# Fitting a nanobody to a DUF4258 protein

How do you grip a surface where greasy side chains sit beside charged glutamates and exposed backbone? Covering hydrocarbon releases water, but covering a polar group usually costs energy unless it finds a new partner. That is the problem posed by our target, a DUF4258 domain-containing protein from Mesorhizobium, at a site built from helices, strands and loops.

Target sequence: MVRGCDWPKGQATEEIRAIARSDSLTISYKRHAIERIAERNIIMGDVLYVLKTGFVHMEPMETTRAAYKKYAMEGLCPNGGNRTLRVIVVPEKAAVFLKIVSVMWVDEVSTRAGTLNGEDDE

Starting nanobody: QVQLQESGGGLVQAGGSLRLSCAASGSISSYLEVGWYRQAPGKEREFVAAINWKGGTAYADSVKGRFTISRDNAKNTVYLQMNSLKPEDTAVYYCAVLTLSPPLRFYWGQGTQVTVSS

Structure prediction before any mutation:
Amino acid sequence: MVRGCDWPKGQATEEIRAIARSDSLTISYKRHAIERIAERNIIMGDVLYVLKTGFVHMEPMETTRAAYKKYAMEGLCPNGGNRTLRVIVVPEKAAVFLKIVSVMWVDEVSTRAGTLNGEDDE
Amino acid sequence: QVQLQESGGGLVQAGGSLRLSCAASGSISSYLEVGWYRQAPGKEREFVAAINWKGGTAYADSVKGRFTISRDNAKNTVYLQMNSLKPEDTAVYYCAVLTLSPPLRFYWGQGTQVTVSS
């Protein structure tokens, strides 16, 4: 069993896209991530679109489980206009699995570049 | 499996109104999102409107102010009220739901034709 995924950001982009495009994909989510999607009127179809087509620009982030990393998958989406949507995911390649931890519009983040201030723990 | 049944399509003159309905086999309050998409001949399917489980709504720019999405949890039905219809609204309209339980996927209805004559 491959413990967590520790990819450099360029490799992470292609790995996450491959997982998201698989017919075998299993997605889970933190409940508060889904609640934030609803509060911001984000279309869930756009979240999935970004997982399939987006980019990882930031370095992997630690989780409370040492074998797992979080990645910020970012992109434009069909119903987001010119705004960049950021989807925080924990991938598990062997299981063809993505956990959605958080979703946000990049232009609403009031933190230092590359830091997720006030975000929920994994 | 989710089963969806659209109704309310038809022929209407420009400036008129139609109300589309989408009845779902499961409880619509348990879906993450219920939405309407449309596809005109020779074009890609495009987003029209969506309502999430907390009642939040989103609309395509082309329909804002003219179309209203709503839901009736007691009737397990989602509605699309279409006012001030234009010929360019002519399309097959599809209801789609995104389930809460893994796996996350869209389920689609068979579509209902809306034709707006000039």

Every effect here is judged from a modelled interface, so structures and outcomes alike are computed rather than measured. Numbering runs sequentially along each chain, not by an antibody scheme. Each step makes substitutions in the binder and is compared with the parent, the best design so far.

## Step 1: N52V + S101P + P103T

Q: What is the predicted verdict on N52V + S101P + P103T: tighter, looser or the same binding?

A: Looser. In the parent, CDR2's N52 rests on the target's helical A38 and hydrogen-bonds to its backbone, which a valine side chain cannot do. In CDR3, S101 grazes target Y29 and P103 has no steady partner. The variant cannot be placed reliably, and blame cannot be divided.

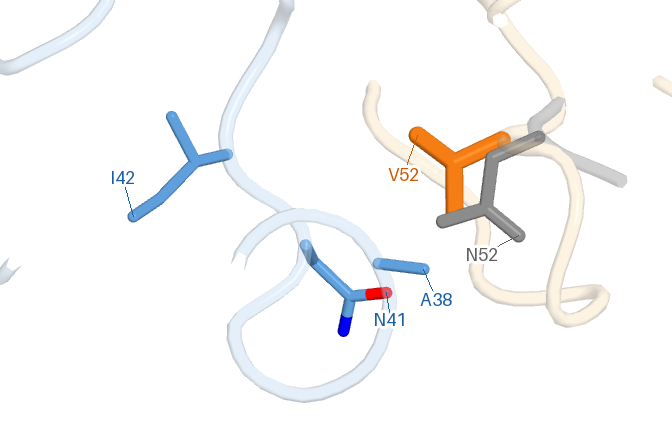
N52V laid onto the parent's pose near target A38, N41 and I42, with the old side chain gray, the new orange and target residues blue. The close-ups each come from a single predicted structure, whose polar contacts are dashed; only those that persist from model to model count as bonds in the text.

## Step 2: N52G

Q: What should N52G do to predicted affinity?

A: It lowers it. Glycine removes the side chain that both touches and hydrogen-bonds to target A38. No dependable pose emerges, suggesting that this asparagine helps position CDR2.

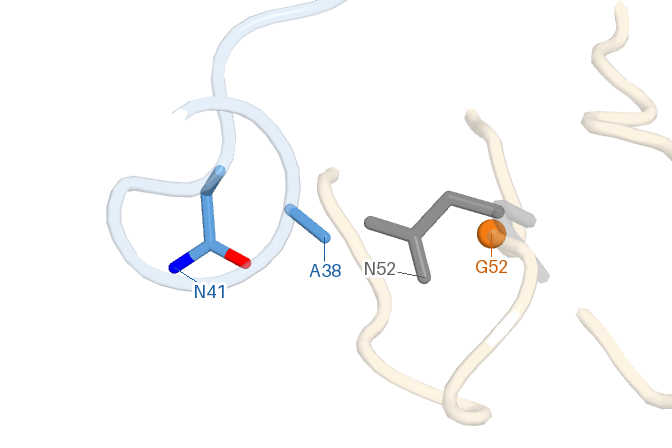
N52G beside target A38 and N41.

## Step 3: K54Y

Q: Is K54Y predicted to help or hurt binding?

A: It hurts. The binder's K54, in CDR2, forms a salt bridge with the target's helical E39. Tyrosine gives up the charge and brings a broad, rigid ring, but with the pose uncertain we cannot tell which matters.

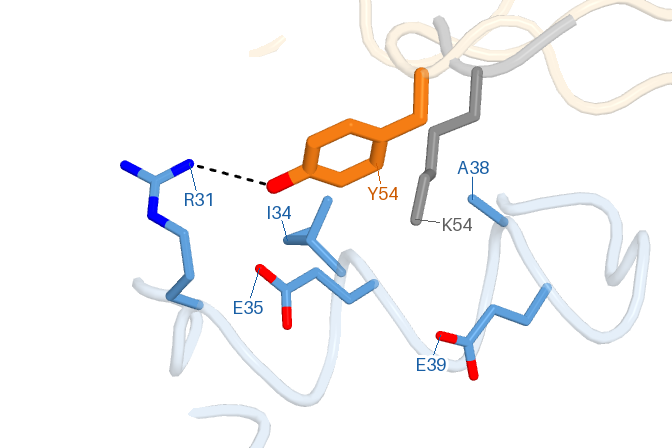
K54Y near target E35, A38 and E39.

## Step 4: E33Y

Q: Up, down or flat: predicted binding after E33Y?

A: Down. CDR1's E33 lies against target I43 and hydrogen-bonds to the backbone of M44, where a loop enters a helix. A carboxylate suits the free backbone NH groups typical of helix starts, and tyrosine probably cannot imitate it. The variant's placement is unresolved.

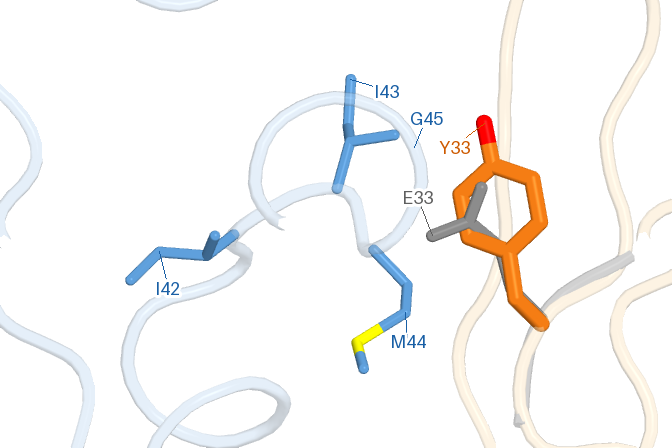
E33Y laid onto the parent's pose by target I43, M44 and G45.

## Step 5: K54L

Q: Is the K54L variant expected to gain or lose affinity?

A: It gains. The salt bridge to target E39 disappears, and leucine packs against both A38 and E39. An exposed ion pair is often worth little, and covering the helix's hydrocarbon may repay more. Tyrosine's setback therefore looks like a matter of shape rather than charge. K54L joins the parent.

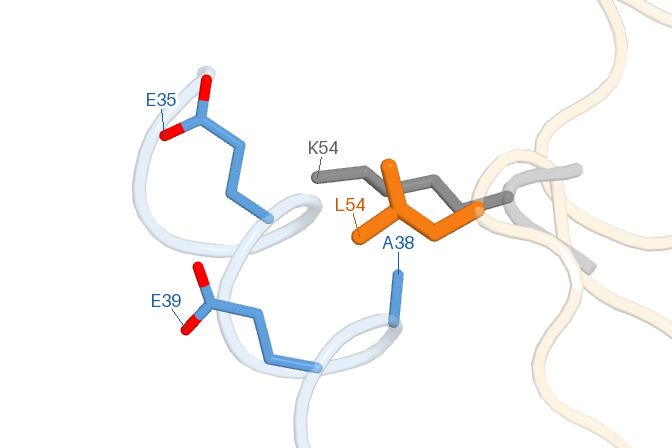
K54L against target E35, A38 and E39.

## Step 6: A58F

Q: What does A58F do to modelled binding?

A: It weakens it greatly. The binder's A58, in CDR2, meets the target's loop residue I43 with just a methyl group. There may be no room for a ring, although the lack of a trustworthy pose leaves that an inference.

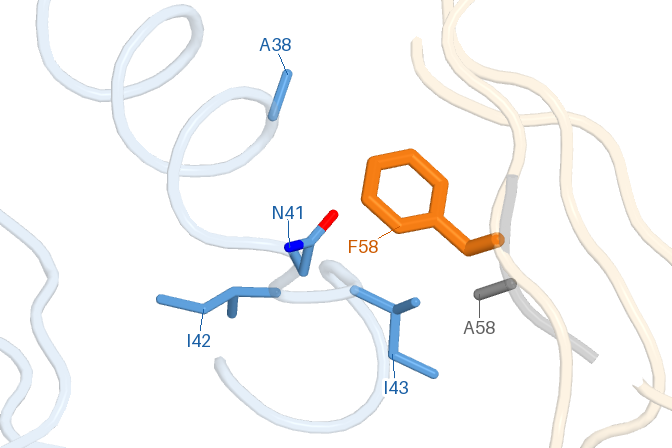
A58F near target N41, I42 and I43.

## Step 7: N52V + L54F + P103Y

Q: Tighter, looser or the same: what is predicted for N52V + L54F + P103Y?

A: Much looser, with no clear placement. Valine removes the hydrogen bond to target A38, and rings replace both L54 on the helix and P103, which in this parent rests on the target's strand residue T26. Any of these could contribute.

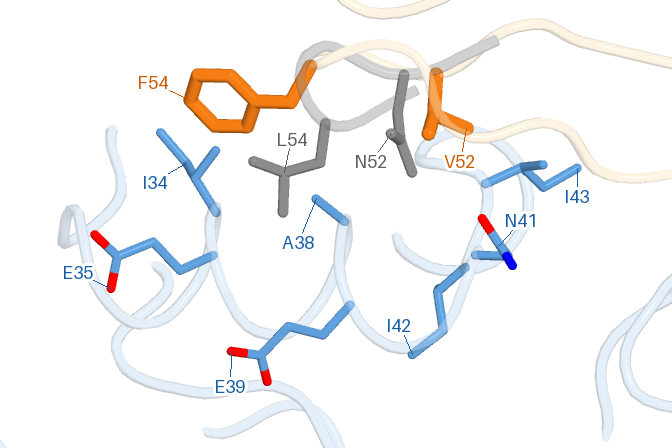
N52V + L54F near target A38, E39 and N41.

## Step 8: N52S + T57Y + P103L

Q: How does N52S + T57Y + P103L change expected affinity?

A: It lowers it sharply. Serine is polar but may be too short to reach the backbone of target A38. Tyrosine enlarges CDR2's T57, which only brushes target N41, and leucine replaces the proline on target T26. No convincing complex is available to separate these effects.

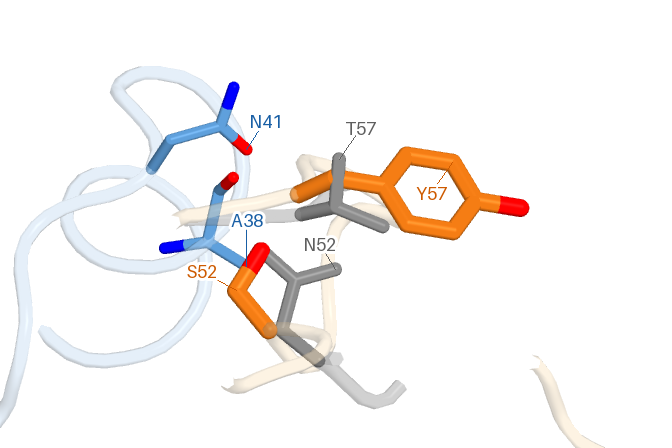
N52S + T57Y laid onto the parent's pose near target A38 and N41.

## Step 9: N52S + L98S + L100I

Q: Does N52S + L98S + L100I help or hurt predicted binding?

A: It hurts badly, and the pose is undetermined. Besides shortening N52, it removes the CDR3 leucine, L98, that packs on target M44. It also adds branching close to the backbone at L100, whose main chain hydrogen-bonds to target Y29. No single culprit is isolated.

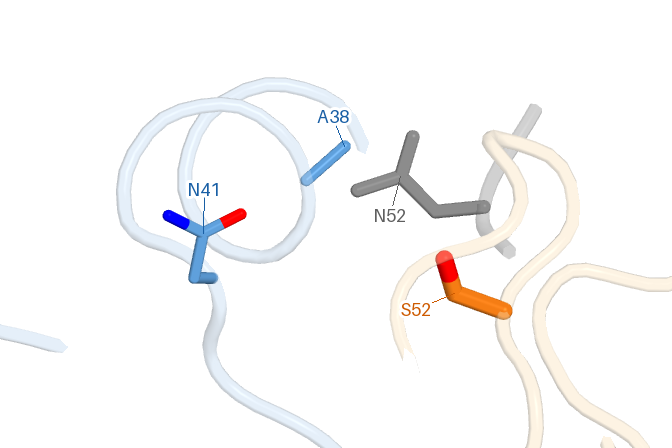
N52S next to target A38 and N41.

## Step 10: N52R

Q: After N52R, is computed binding up, down or flat?

A: Down. Arginine trades target A38 for packing on I37 and M44 and a hydrogen bond to the backbone of I42. The binder shifts and picks up other contacts, but its L32 leaves target I34, and its W53 leaves E35 and A38. The new arrangement apparently does not repay those losses.

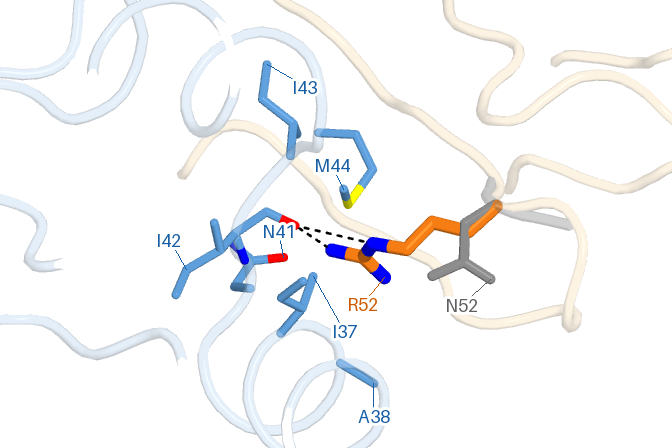
N52R among target I37, A38, I42 and M44, with the old binder laid onto the new pose.

## Step 11: L32F

Q: Should the L32F variant gain or lose predicted affinity?

A: It gains a great deal. In this parent, CDR1's L32 packs only on target I34. Phenylalanine reaches I34, I37, A38 and M44, spanning two helices, while the binder's L104 also gains M44. The ring seems to fill a hydrophobic patch that leucine only partly covers. L32F is carried forward.

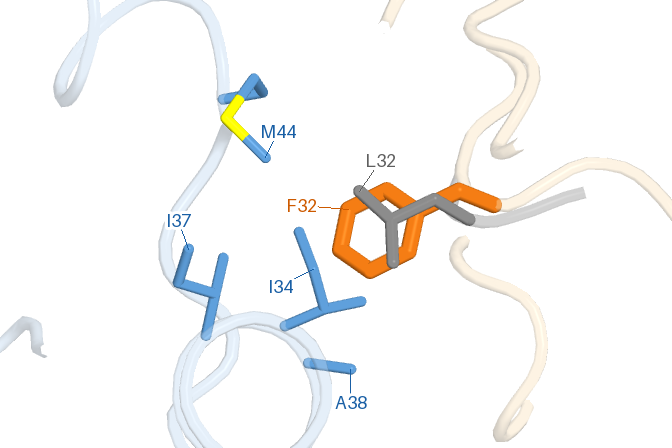
L32F with target I34, I37, A38 and M44.

## Step 12: P102G

Q: What is P102G expected to do to binding?

A: Nothing notable. CDR3's P102 packs on target Y29, whereas glycine makes a backbone hydrogen bond to it, and the binder's L100 gains packing there. The exchange appears roughly even, and the parent keeps proline.

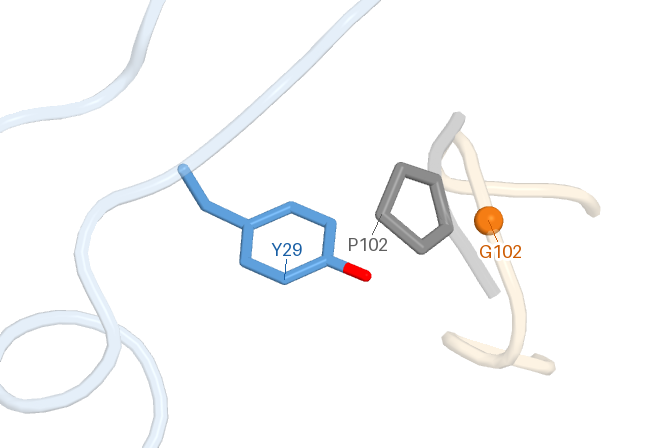
P102G beside target Y29.

## Step 13: F106L

Q: What is the modelled verdict on F106L: tighter, looser or unchanged?

A: Far looser. CDR3's F106 lies on the target's helical M44 and L48, while leucine scarcely reaches L48. The binder shifts, its N52 losing target A38 altogether and its W53 losing I34. A large side chain here may brace the whole orientation.

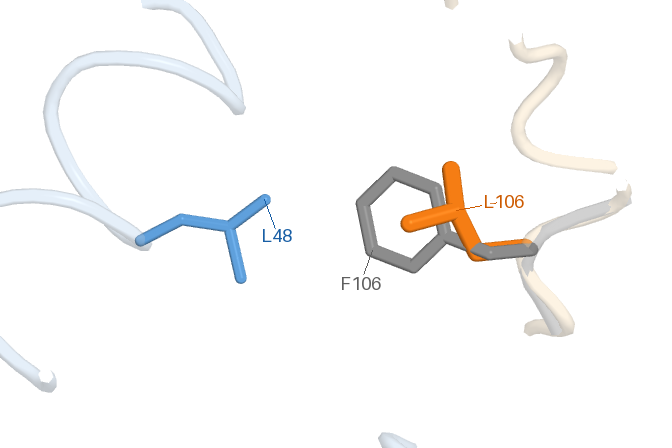
F106L near target L48, with the old binder laid onto the new pose.

## Step 14: F32G + L54F + P102Y

Q: What does F32G + L54F + P102Y do to predicted affinity?

A: It lowers it steeply, leaving no credible pose. Glycine vacates the target's hydrophobic patch, while rings replace L54 on target A38 and E39, and P102 on target Y29. Losing F32 is a natural suspect given step 11, but it is not tested alone here.

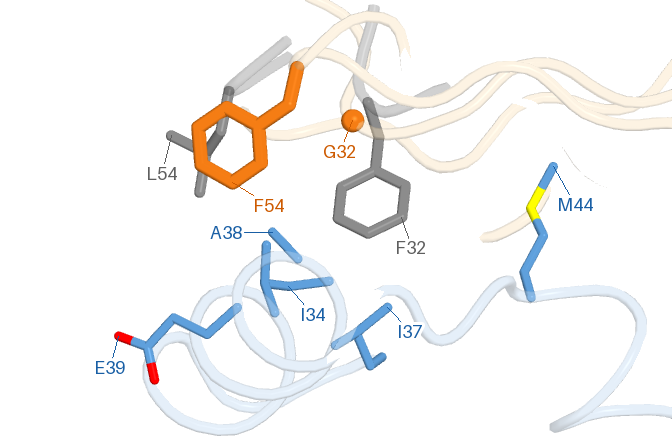
F32G + L54F near target I34, I37, A38, E39 and M44.

## Step 15: F32M + L54M + L100F

Q: Should F32M + L54M + L100F help or hurt modelled binding?

A: It hurts considerably. M32 keeps target I34 and M44 and adds Y29, but misses I37 and A38. M54 adds target E35. F100 retains the backbone hydrogen bond while moving its packing from target I34 to Y29. Elsewhere, binder L104 loses M44, and F106 loses L48 but gains G45. Flexible methionines may fit less snugly, though the substitutions cannot be judged separately.

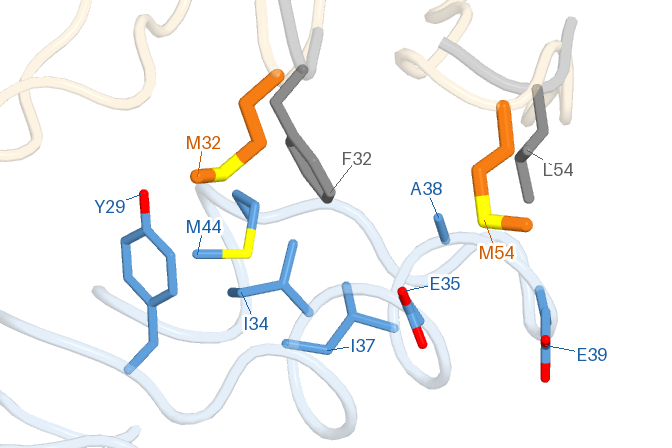
F32M + L54M among target Y29, I34, E35, A38 and M44.

## Step 16: W53Y + P103I + F106W

Q: Up, down or flat: expected binding after W53Y + P103I + F106W?

A: Up. In CDR2, Y53 packs on target A38 where tryptophan met I34. I103 keeps target T26 and adds I27, and binder L100 gains Y29. W106 only skims target M44, G45 and L48, so its contacts offer no explanation. Better coverage of the strand is plausible, but credit belongs to the trio, and all three enter the parent.

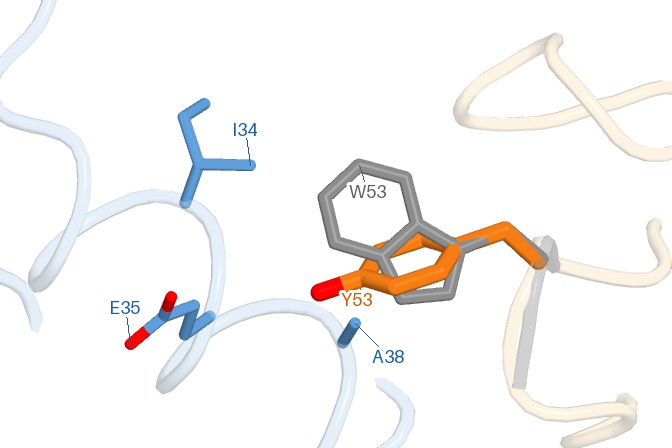
W53Y by target I34, E35 and A38.

## Step 17: L100F

Q: Does the L100F variant gain or lose computed affinity?

A: Neither; it is about level. Phenylalanine keeps the packing on target Y29 but loses I34 and the backbone hydrogen bond to Y29. The contacts do not explain why this costs so little. The parent retains leucine.

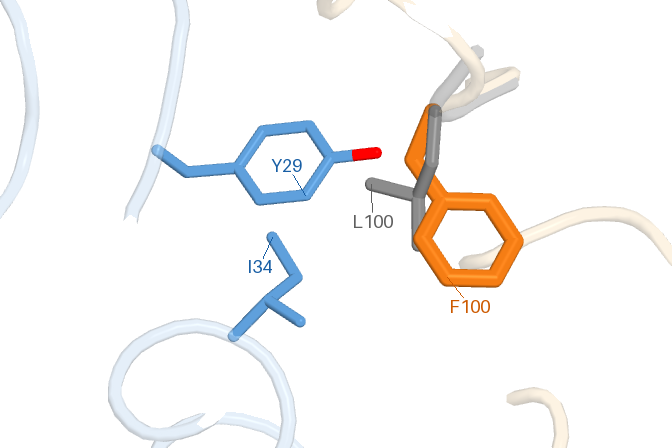
L100F near target Y29 and I34.

## Step 18: F32I

Q: What does F32I do to predicted binding?

A: It weakens it. Isoleucine holds target I34 but gives up I37, A38 and M44. The backbone hydrogen bond to target Y29 passes from binder L100 to S101, and small packing gains elsewhere do not compensate. As with leucine, being hydrophobic seems insufficient without the ring's reach.

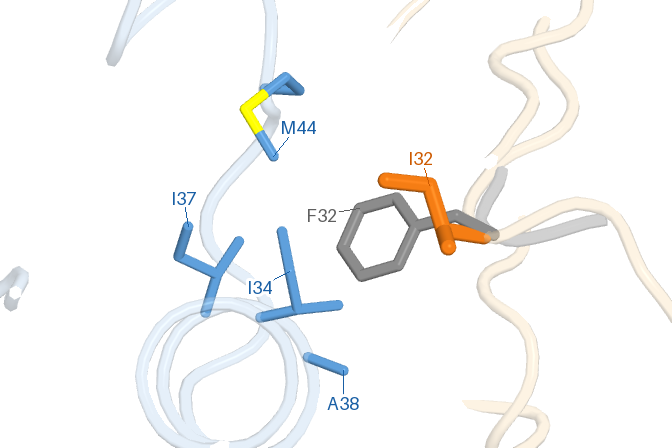
F32I with target I34, I37, A38 and M44.

## Step 19: G56E + L98I + L100P

Q: Is binding predicted to be tighter, looser or the same with G56E + L98I + L100P?

A: Much looser, with no reliable pose. Glutamate adds charge at CDR2's G56, which grazes target N41. Isoleucine reshapes the contact with target M44, and proline constrains the backbone where L100 hydrogen-bonds to target Y29. Their separate contributions are unknown.

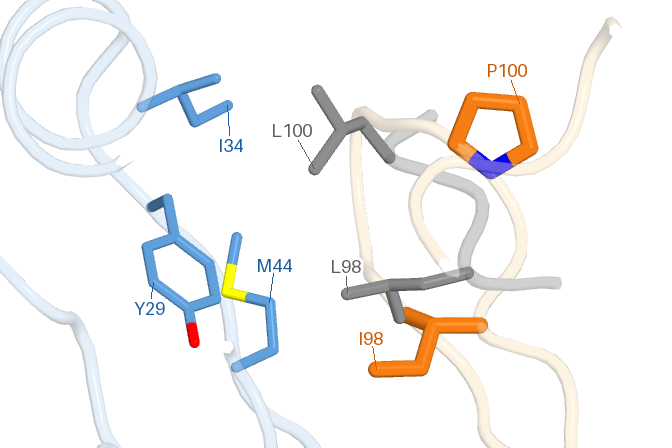
L100P + L98I near target Y29, I34 and M44.

## What this target wants

The best design is the one from step 16, carrying L32F + W53Y + K54L + P103I + F106W. Its modelled interface is confident, and it is predicted to bind far better than the start.

Final nanobody: QVQLQESGGGLVQAGGSLRLSCAASGSISSYFEVGWYRQAPGKEREFVAAINYLGGTAYADSVKGRFTISRDNAKNTVYLQMNSLKPEDTAVYYCAVLTLSPILRWYWGQGTQVTVSS

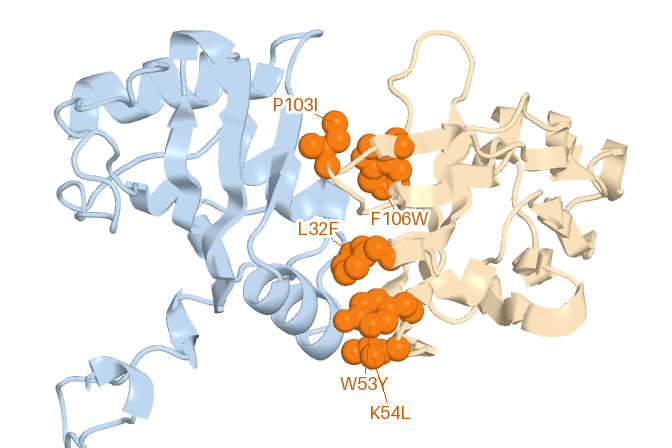
The final complex, with the target pale blue, the binder pale orange and side chains that differ from the start as orange spheres.

The predictions favor hydrophobic coverage held in place by a few polar contacts. Foremost is phenylalanine at binder position 32, spanning target I34, I37, A38 and M44. Around it they favor E33 and N52, which hydrogen-bond to the target's backbone at M44 and A38, and leucine at 54, lying on A38 and E39 in place of a salt bridge.

Binder L100, I103 and L104 cover the target's strand from T26 to Y29, with L104 pairing backbone to backbone with I27. L98 covers target M44, and framework F47 meets target I43 and N79. Y53, I103 and W106 are supported only as a set, while P102G and L100F each appear tolerated.

The predictions argue against replacing N52, putting tyrosine at 33 or 54, crowding 58 with a ring, or exchanging the aromatics at 32 and 106 for smaller aliphatic side chains.